A helical surface that mixes hydrophobic side chains with acidic and basic ones poses a double problem: a binder must cover the nonpolar groups without leaving buried charges unpaired. The site studied here, on Lob domain-containing protein 6 from Nicotiana attenuata, was of this kind, and the binder was a nanobody.

Target sequence: MASSSSSSLSSYSPCAACKFLRRKCQPEYVFAPYFPPDQPQKFANVHKIFGASNVTKLLNELQPHQREDAVNSLAYEADMRLRD

Starting nanobody: EVQLLESGGGLVQPGGSLRLSCAASGFTFSKSTMSWVRQAPGKGPEWVSGILARSGATYYARSVEGRFTISRDNSKNTLYLQMNSLRAEDTAVYYCAKLLPGLLYADDGDVDHRGQGTLVTVSS

Computed backbone of the complex, before any changes:
């Protein structure tokens, strides 16, 4: 069975959080699903207002199905605080 | 000065409900992230729930998710916790907490201010 899926595996990009923090990005990082690399300002705002460690503490307490909405709400909250 | 005053605790049977209130003053309540923290006898503090100021998003510890509801009324400077389906392990002193700017989750030592607490006892 021939497949051309190698480009998706070899084109791995770090999430915006790992790119911002200059660390090796792994798929299981708590931030990876929620800060895609095409939205770098989303992580930058959240990091500036809350910091990575505080967001990690919250996400680890939440069940996985709650995390995407939580991250989006934090991004909105951070954006609002920066515009104040 | 920041003041937080919890009320609404009491004795309730397992499966019952209580609604806690927290009257807040001395700060801009509508711009503050608020939370509930509880401390069971002989244990350290445990974060229960939080609510963001601007988005109004709510978050819950796994142990209470689906049973507790945090809310706020900015016109009354009041934070609430509706507790349903109470269990013996929910027995604790419940504290209303104002988090330091940038904090989202708190245990002992991470809150900016908290009140005196209100005791909830769940016992048959």
């Amino acid at each position: 069975m021939a497949s051309s899926s190698s480009s998706s595996l070899s084109s791995y990009s770090p999430c915006a959080a790992c790119k911002f923090l200059r660390r090796k990005c792994q798929p299981e990082y708590v931030f990876a699903p929620y800060f895609p690399p095409d939205q770098p300002q989303k992580f930058a705002n959240v990091h500036k207002i809350f910091g990575a460690s505080n967001v990690t503490k919250l996400l680890n307490e939440l069940q996985p199905h709650q995390r995407e909405d939580a991250v989006n709400s934090l991004a909105y909250e951070a954006d609002m605080r920066l515009r104040d | 000065e920041v003041q937080l005053l919890e009320s609404g605790g009491g004795l309730v049977q397992p499966g019952g409900s209580l609604r806690l209130s927290c009257a807040a003053s001395g700060f801009t309540f509508s711009k503050s992230t608020m939370s509930w923290v509880r401390q069971a006898p002989g244990k350290g503090p445990e974060w229960v729930s939080g609510i963001l100021a601007r988005s109004g998003a709510t978050y819950y510890a796994r142990s209470v998710e689906g049973r507790f509801t945090i809310s706020r009324d900015n016109s009354k400077n009041t934070l609430y916790l509706q507790m349903n389906s109470l269990r013996a392990e929910d027995t604790a002193v419940y504290y209303c907490a104002k988090l330091l700017p940038g904090l989202l989750y708190a245990d002992d030592g991470d809150v900016d201010h908290r009140g005196q607490g209100t005791l909830v006892t769940v016992s048959s």

Numbering ran sequentially along each chain shown, not by an antibody scheme. All structures and binding outcomes were computed predictions rather than measurements. Each mutant was built on and compared with the reference, meaning the best design up to that point.

## Mutant 1: position 55

The swap of S to L at position 55, in CDR2, was predicted to weaken binding. The serine had rested against target Y76 and made a backbone hydrogen bond to E77. The mutant could not be placed reliably on the target, so its contacts offered no explanation.

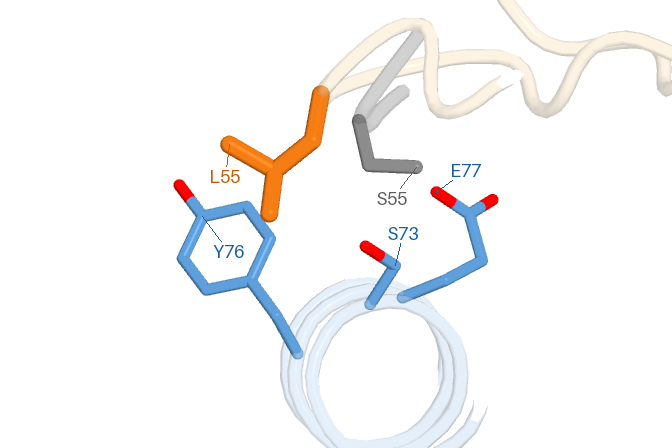
S to L at position 55, with the old side chain in gray, the new one in orange and target S73, Y76 and E77 in blue. Only one of the repeated predictions is pictured each time, with dashes for its possible hydrogen bonds; a bond that most other predictions lack is treated as absent in the text.

## Mutant 2: position 59

Changing Y to G at position 59, also in CDR2, was strongly disfavored by the calculation. The tyrosine had covered a nonpolar patch formed by target L58, L62 and A70. No dependable model of the new complex emerged, but glycine, lacking a side chain, presumably left that patch bare.

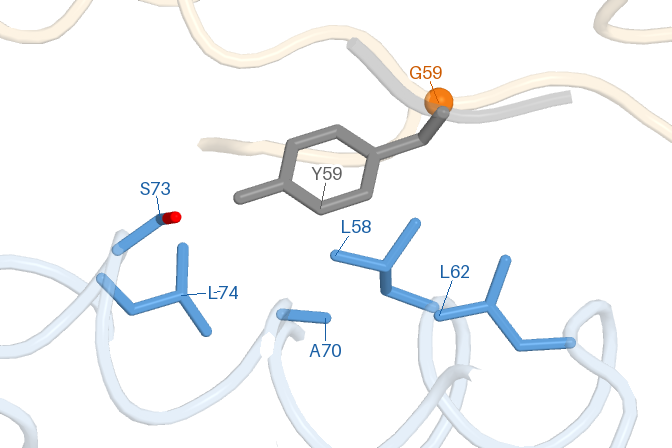
Y to G at position 59, with target L58, L62, A70, S73 and L74.

## Mutant 3: position 55

With S to M at position 55, the nanobody was predicted to bind more weakly. Its placement was too uncertain to show what became of the contacts with target Y76 and E77. Together with the leucine result, this suggested that larger hydrophobic side chains, whether branched or flexible, suited the position poorly.

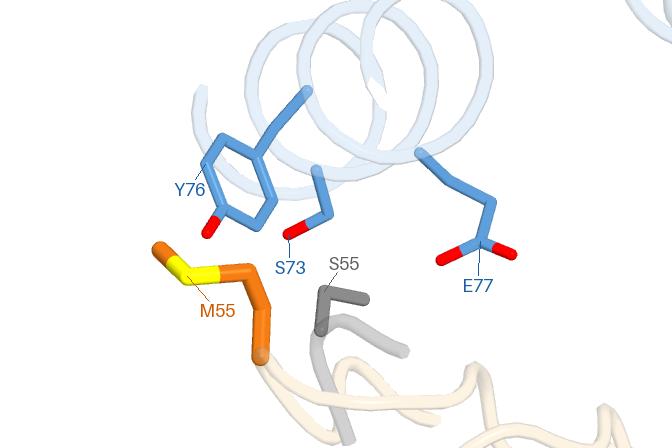
S to M at position 55, beside target S73, Y76 and E77.

## Mutant 4: position 104

The CDR3 swap of L to Y at position 104 gave much weaker predicted binding. The leucine had nestled among target F50, V55, L58 and L74. The mutant yielded no trustworthy structure, although a larger, rigid ring with a polar hydroxyl would plausibly fit badly in this hydrophobic cluster.

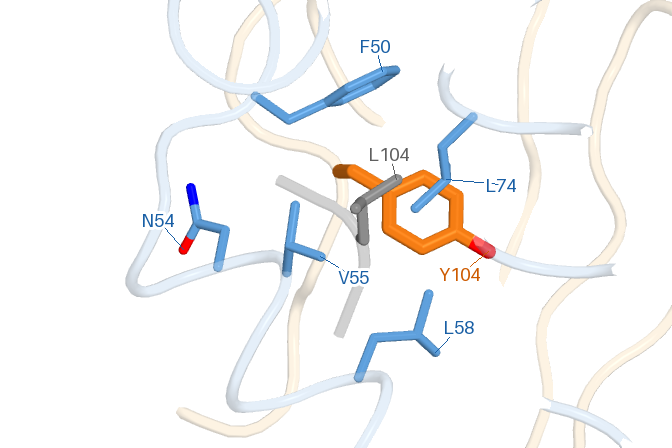
L to Y at position 104, with target F50, N54, V55, L58 and L74.

## Mutant 5: position 59

The calculation favored Y to F at position 59, and this mutant replaced the starting design as the reference. Phenylalanine kept the contacts with target L58, L62 and A70 and also reached L74. Elsewhere, binder S55 gained a hydrogen bond to target E77, and binder E65 met target Q66. Removing the hydroxyl may have let the ring settle more comfortably on the nonpolar patch.

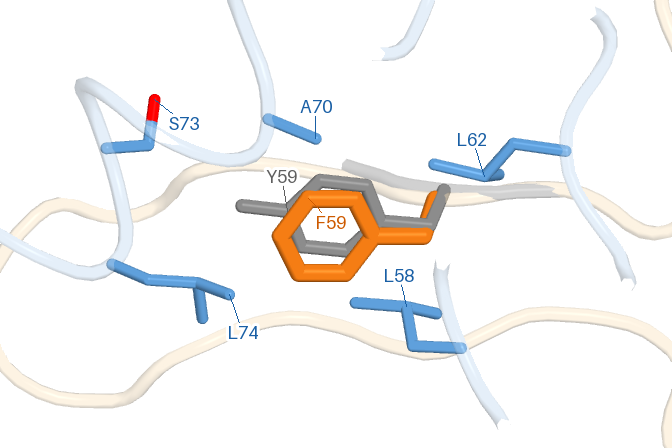
Y to F at position 59, with target L58, L62, A70, S73 and L74.

## Mutant 6: position 54

Swapping R to S at position 54, in CDR2, was disfavored by the calculation. Arginine had lain along target E77 and M80 and formed a salt bridge with D84. Serine touched target Y76 and M80 and kept the backbone hydrogen bond to E77, but lost the link to D84, probably because it was too short. The contacts newly gained by binder S55 and F59 also disappeared.

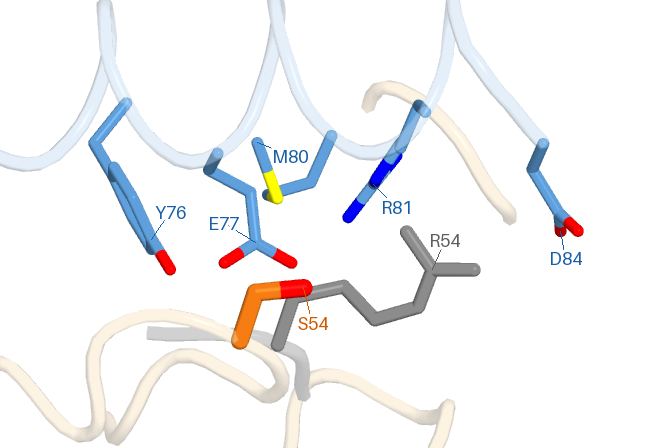
R to S at position 54, near target Y76, E77, M80, R81 and D84.

## Mutant 7: position 57

The mutant carrying A to F at position 57, in CDR2, was predicted to bind more tightly and became the reference. Alanine had only grazed target S73, whereas the ring spread over D69, A70 and S73. The added coverage apparently outweighed losses elsewhere, which included a hydrogen bond from binder S55 to target E77 and the contact of binder W47 with target E61.

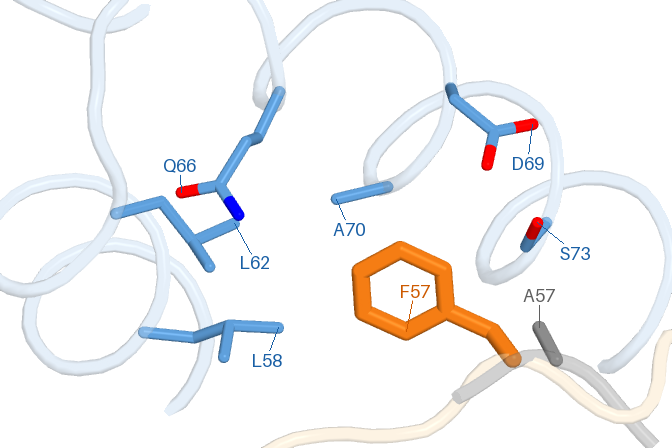
A to F at position 57, with target residues including D69, A70 and S73.

## Mutant 8: position 102

Predicted binding was essentially unchanged by G to Q at position 102, in CDR3. In the reference, glycine only skimmed target I49, F50, N54 and R81. Glutamine made a backbone hydrogen bond to target N54, and neighboring binder P101 made one to target R81. These and other added bonds brought no net benefit, and the swap was not kept.

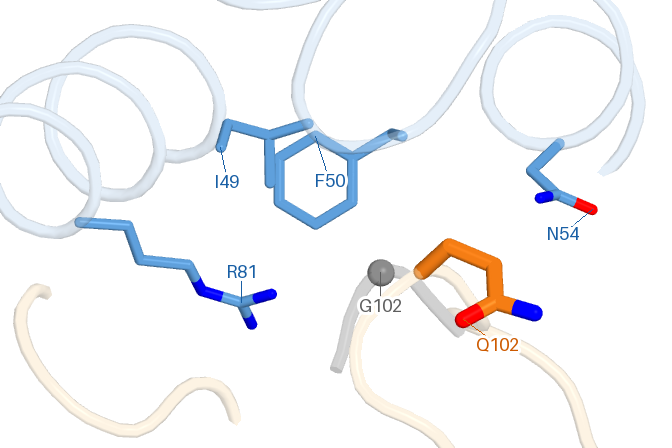
G to Q at position 102, with target I49, F50, N54 and R81.

## Mutant 9: position 102

The calculation was indifferent to G to N at position 102. Asparagine formed the same backbone bond to target N54 and also leaned on F50. The cost of stripping water from an amide may have offset the new contacts in both cases. Glycine stayed.

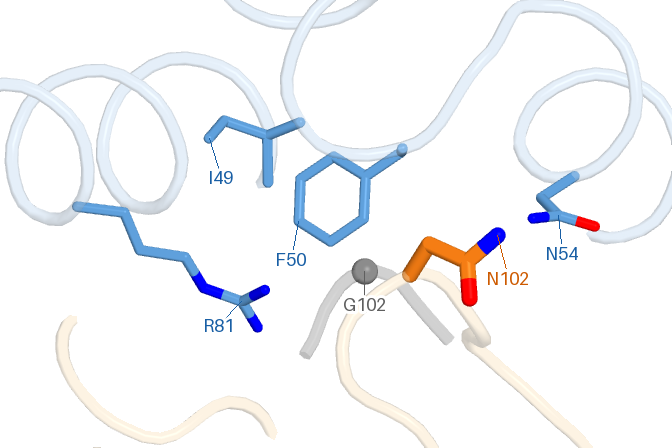
G to N at position 102, with target I49, F50, N54 and R81.

## Mutant 10: position 105

Changing Y to Q at position 105, in CDR3, tightened predicted binding, and the swap was carried forward. Tyrosine had lain against target K57 and L58. Glutamine gave up K57 but stayed against L58 and hydrogen-bonded to its backbone. Binder R62, in the framework, also gained hydrogen bonds to target N60 and E61, so the benefit may have been partly indirect.

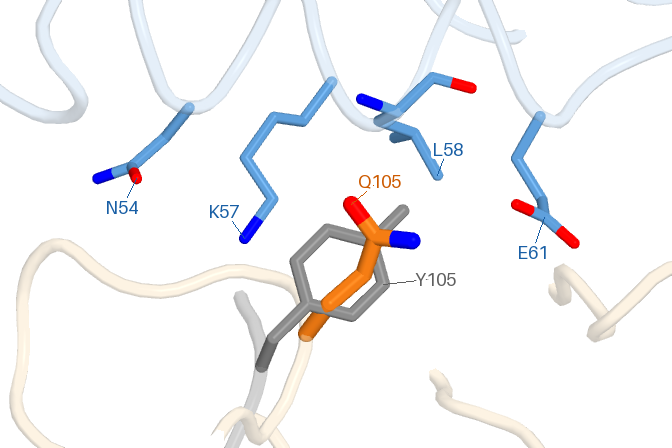
Y to Q at position 105, beside target N54, K57, L58 and E61.

## Mutant 11: position 59

With F to L at position 59, the design was predicted to bind more weakly. In this background both side chains touched only target L58. However, binder L52 lost contact with target S73 and L74, and binder F57 with target D69. The aromatic ring may therefore have supported the surrounding CDR2 packing in a way that leucine could not.

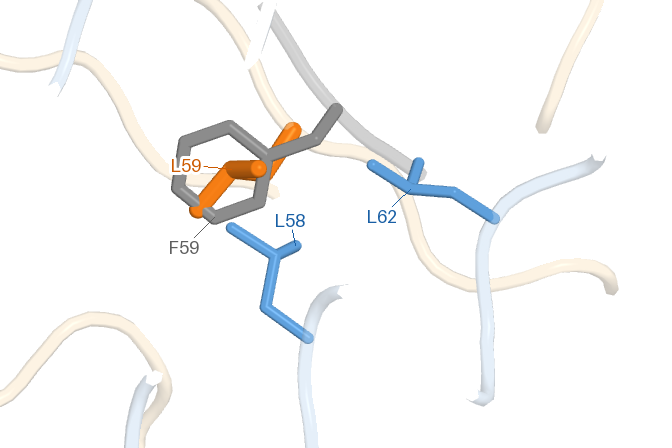
F to L at position 59, with target L58 and L62.

## Mutant 12: position 105

The calculation disfavored Q to N at position 105. Asparagine carries the same amide on a chain one carbon shorter, and it merely brushed target K57 and L58, without the hydrogen bond to the L58 backbone. Insufficient reach was the likely cause.

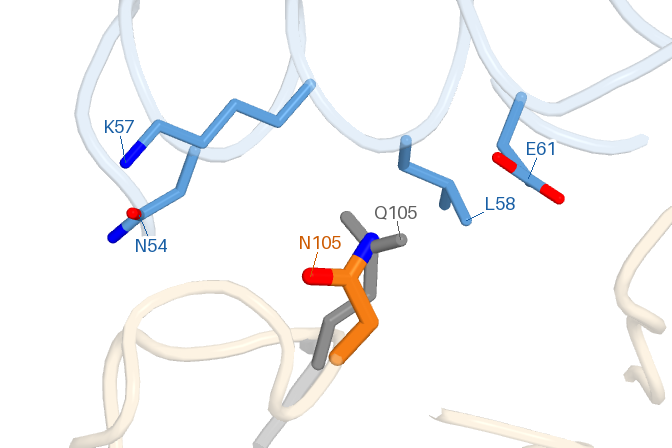
Q to N at position 105, beside target N54, K57, L58 and E61.

## Mutant 13: position 102

The swap of G to A at position 102 was predicted to weaken binding sharply. In the current reference, glycine made a backbone hydrogen bond to target N54, which alanine scarcely contacted. A salt bridge between binder R54 and target E77 was also lost. Bulk alone was an unlikely cause, since glutamine and asparagine had been tolerated in an earlier reference, and the contacts did not fully explain so large an effect.

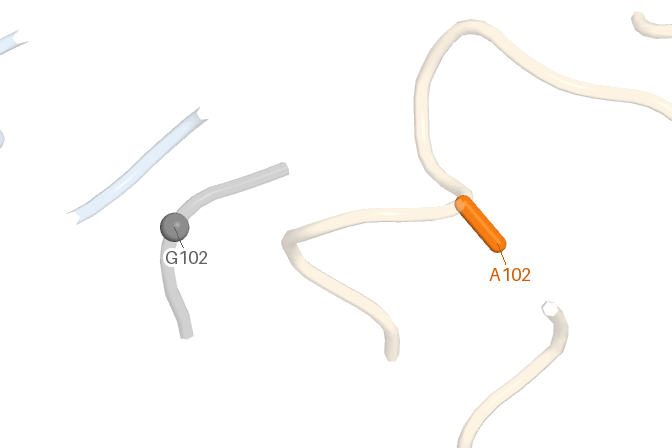
G to A at position 102, with the old binder laid onto the new pose.

## Mutant 14: position 105

Exchanging Q to F at position 105 left predicted binding about level, and the reference stood. Phenylalanine lost the hydrogen bond to the backbone of target L58 but lay against both K57 and L58. Nonpolar contact seemed able to substitute for the polar one. Why tyrosine, touching the same residues, had ranked below glutamine remained unclear.

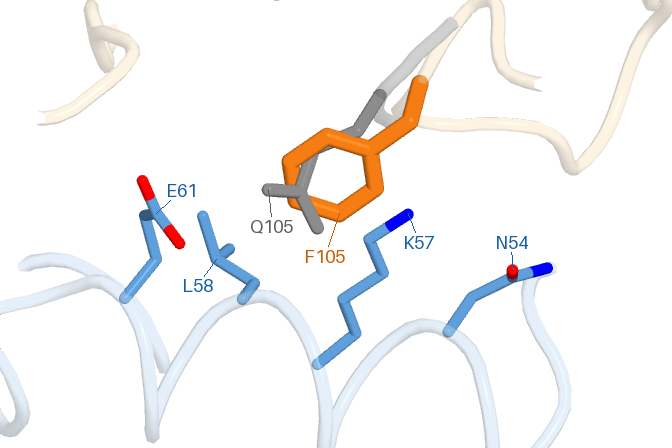
Q to F at position 105, beside target N54, K57, L58 and E61.

## Mutant 15: position 33

The CDR1 swap of T to E at position 33 was heavily disfavored by the calculation. Threonine had hydrogen-bonded to target R81. Glutamate formed a salt bridge with that arginine but also brought its negative charge close to target E77. Repulsion, together with the cost of desolvating a carboxylate, probably outweighed the new pairing.

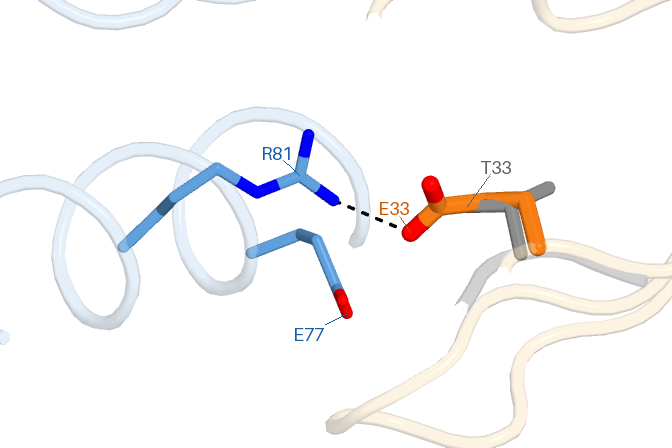
T to E at position 33, with target E77 and R81.

## Mutant 16: positions 54, 59, 105 and 111

The combination of R to Y at position 54, F to Y at position 59, Q to F at position 105 and V to G at position 111 was predicted to bind more tightly, and all four swaps were kept. Binder R54 had formed salt bridges with target E77 and D84 but sat near the like charge of R81. Tyrosine preserved the packing against target Y76, E77 and M80 and the backbone bond to E77, while resting on R81 and hydrogen-bonding to D84.

Binder Y59 still touched target L58, and binder F105 traded a hydrogen bond for contact with target K57. Position 111, in CDR3, had no consistent target contact before or after. Relief of repulsion at position 54 was a plausible contribution, but no single swap could be credited.

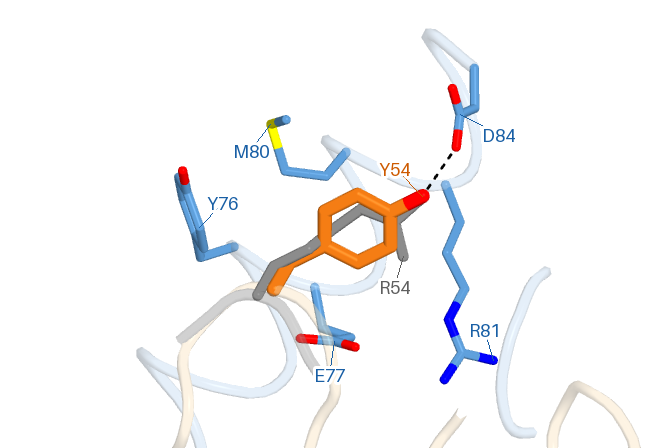
R to Y at position 54, with target Y76, E77, M80, R81 and D84.

## The resulting interface

Mutant 16 was the best design overall, with a confidently modeled interface and far tighter predicted binding than the start. It differed from the start in carrying Y54, F57, F105 and G111, position 59 having returned to tyrosine.

Final nanobody: EVQLLESGGGLVQPGGSLRLSCAASGFTFSKSTMSWVRQAPGKGPEWVSGILAYSGFTYYARSVEGRFTISRDNSKNTLYLQMNSLRAEDTAVYYCAKLLPGLLFADDGDGDHRGQGTLVTVSS

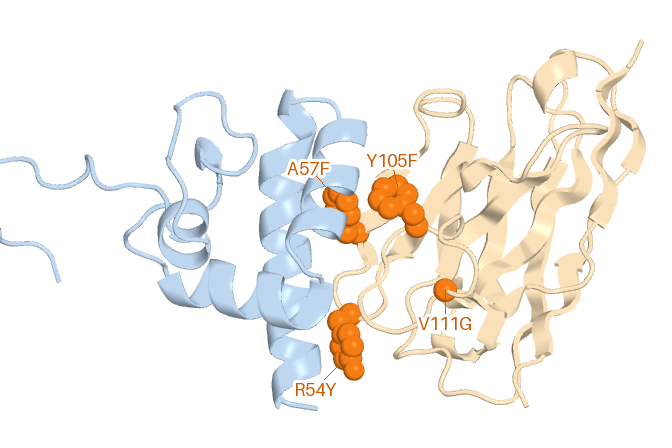
The whole final complex, with the target in pale blue, the binder in pale orange and side chains that differ from the start as orange spheres.

The predictions favored a binder that covered the hydrophobic center with well-fitted side chains. These were leucine at position 104 against target F50, L58 and L74, an aromatic ring at 59 on target L58, and phenylalanine at 57 over target D69, A70 and S73. Position 105 was best served by glutamine or phenylalanine, both long enough to engage target L58.

Near the target's charged E77, R81 and D84, the calculation preferred a neutral threonine at binder position 33, a small serine at 55, and a side chain at 54 that could reach D84 with a polar tip. It disfavored larger hydrophobic residues at 55, shortened side chains at 54 and 105, and leucine at 59. The swaps most to be avoided, by these predictions, introduced glycine at 59, tyrosine at 104, alanine at 102 or glutamate at 33.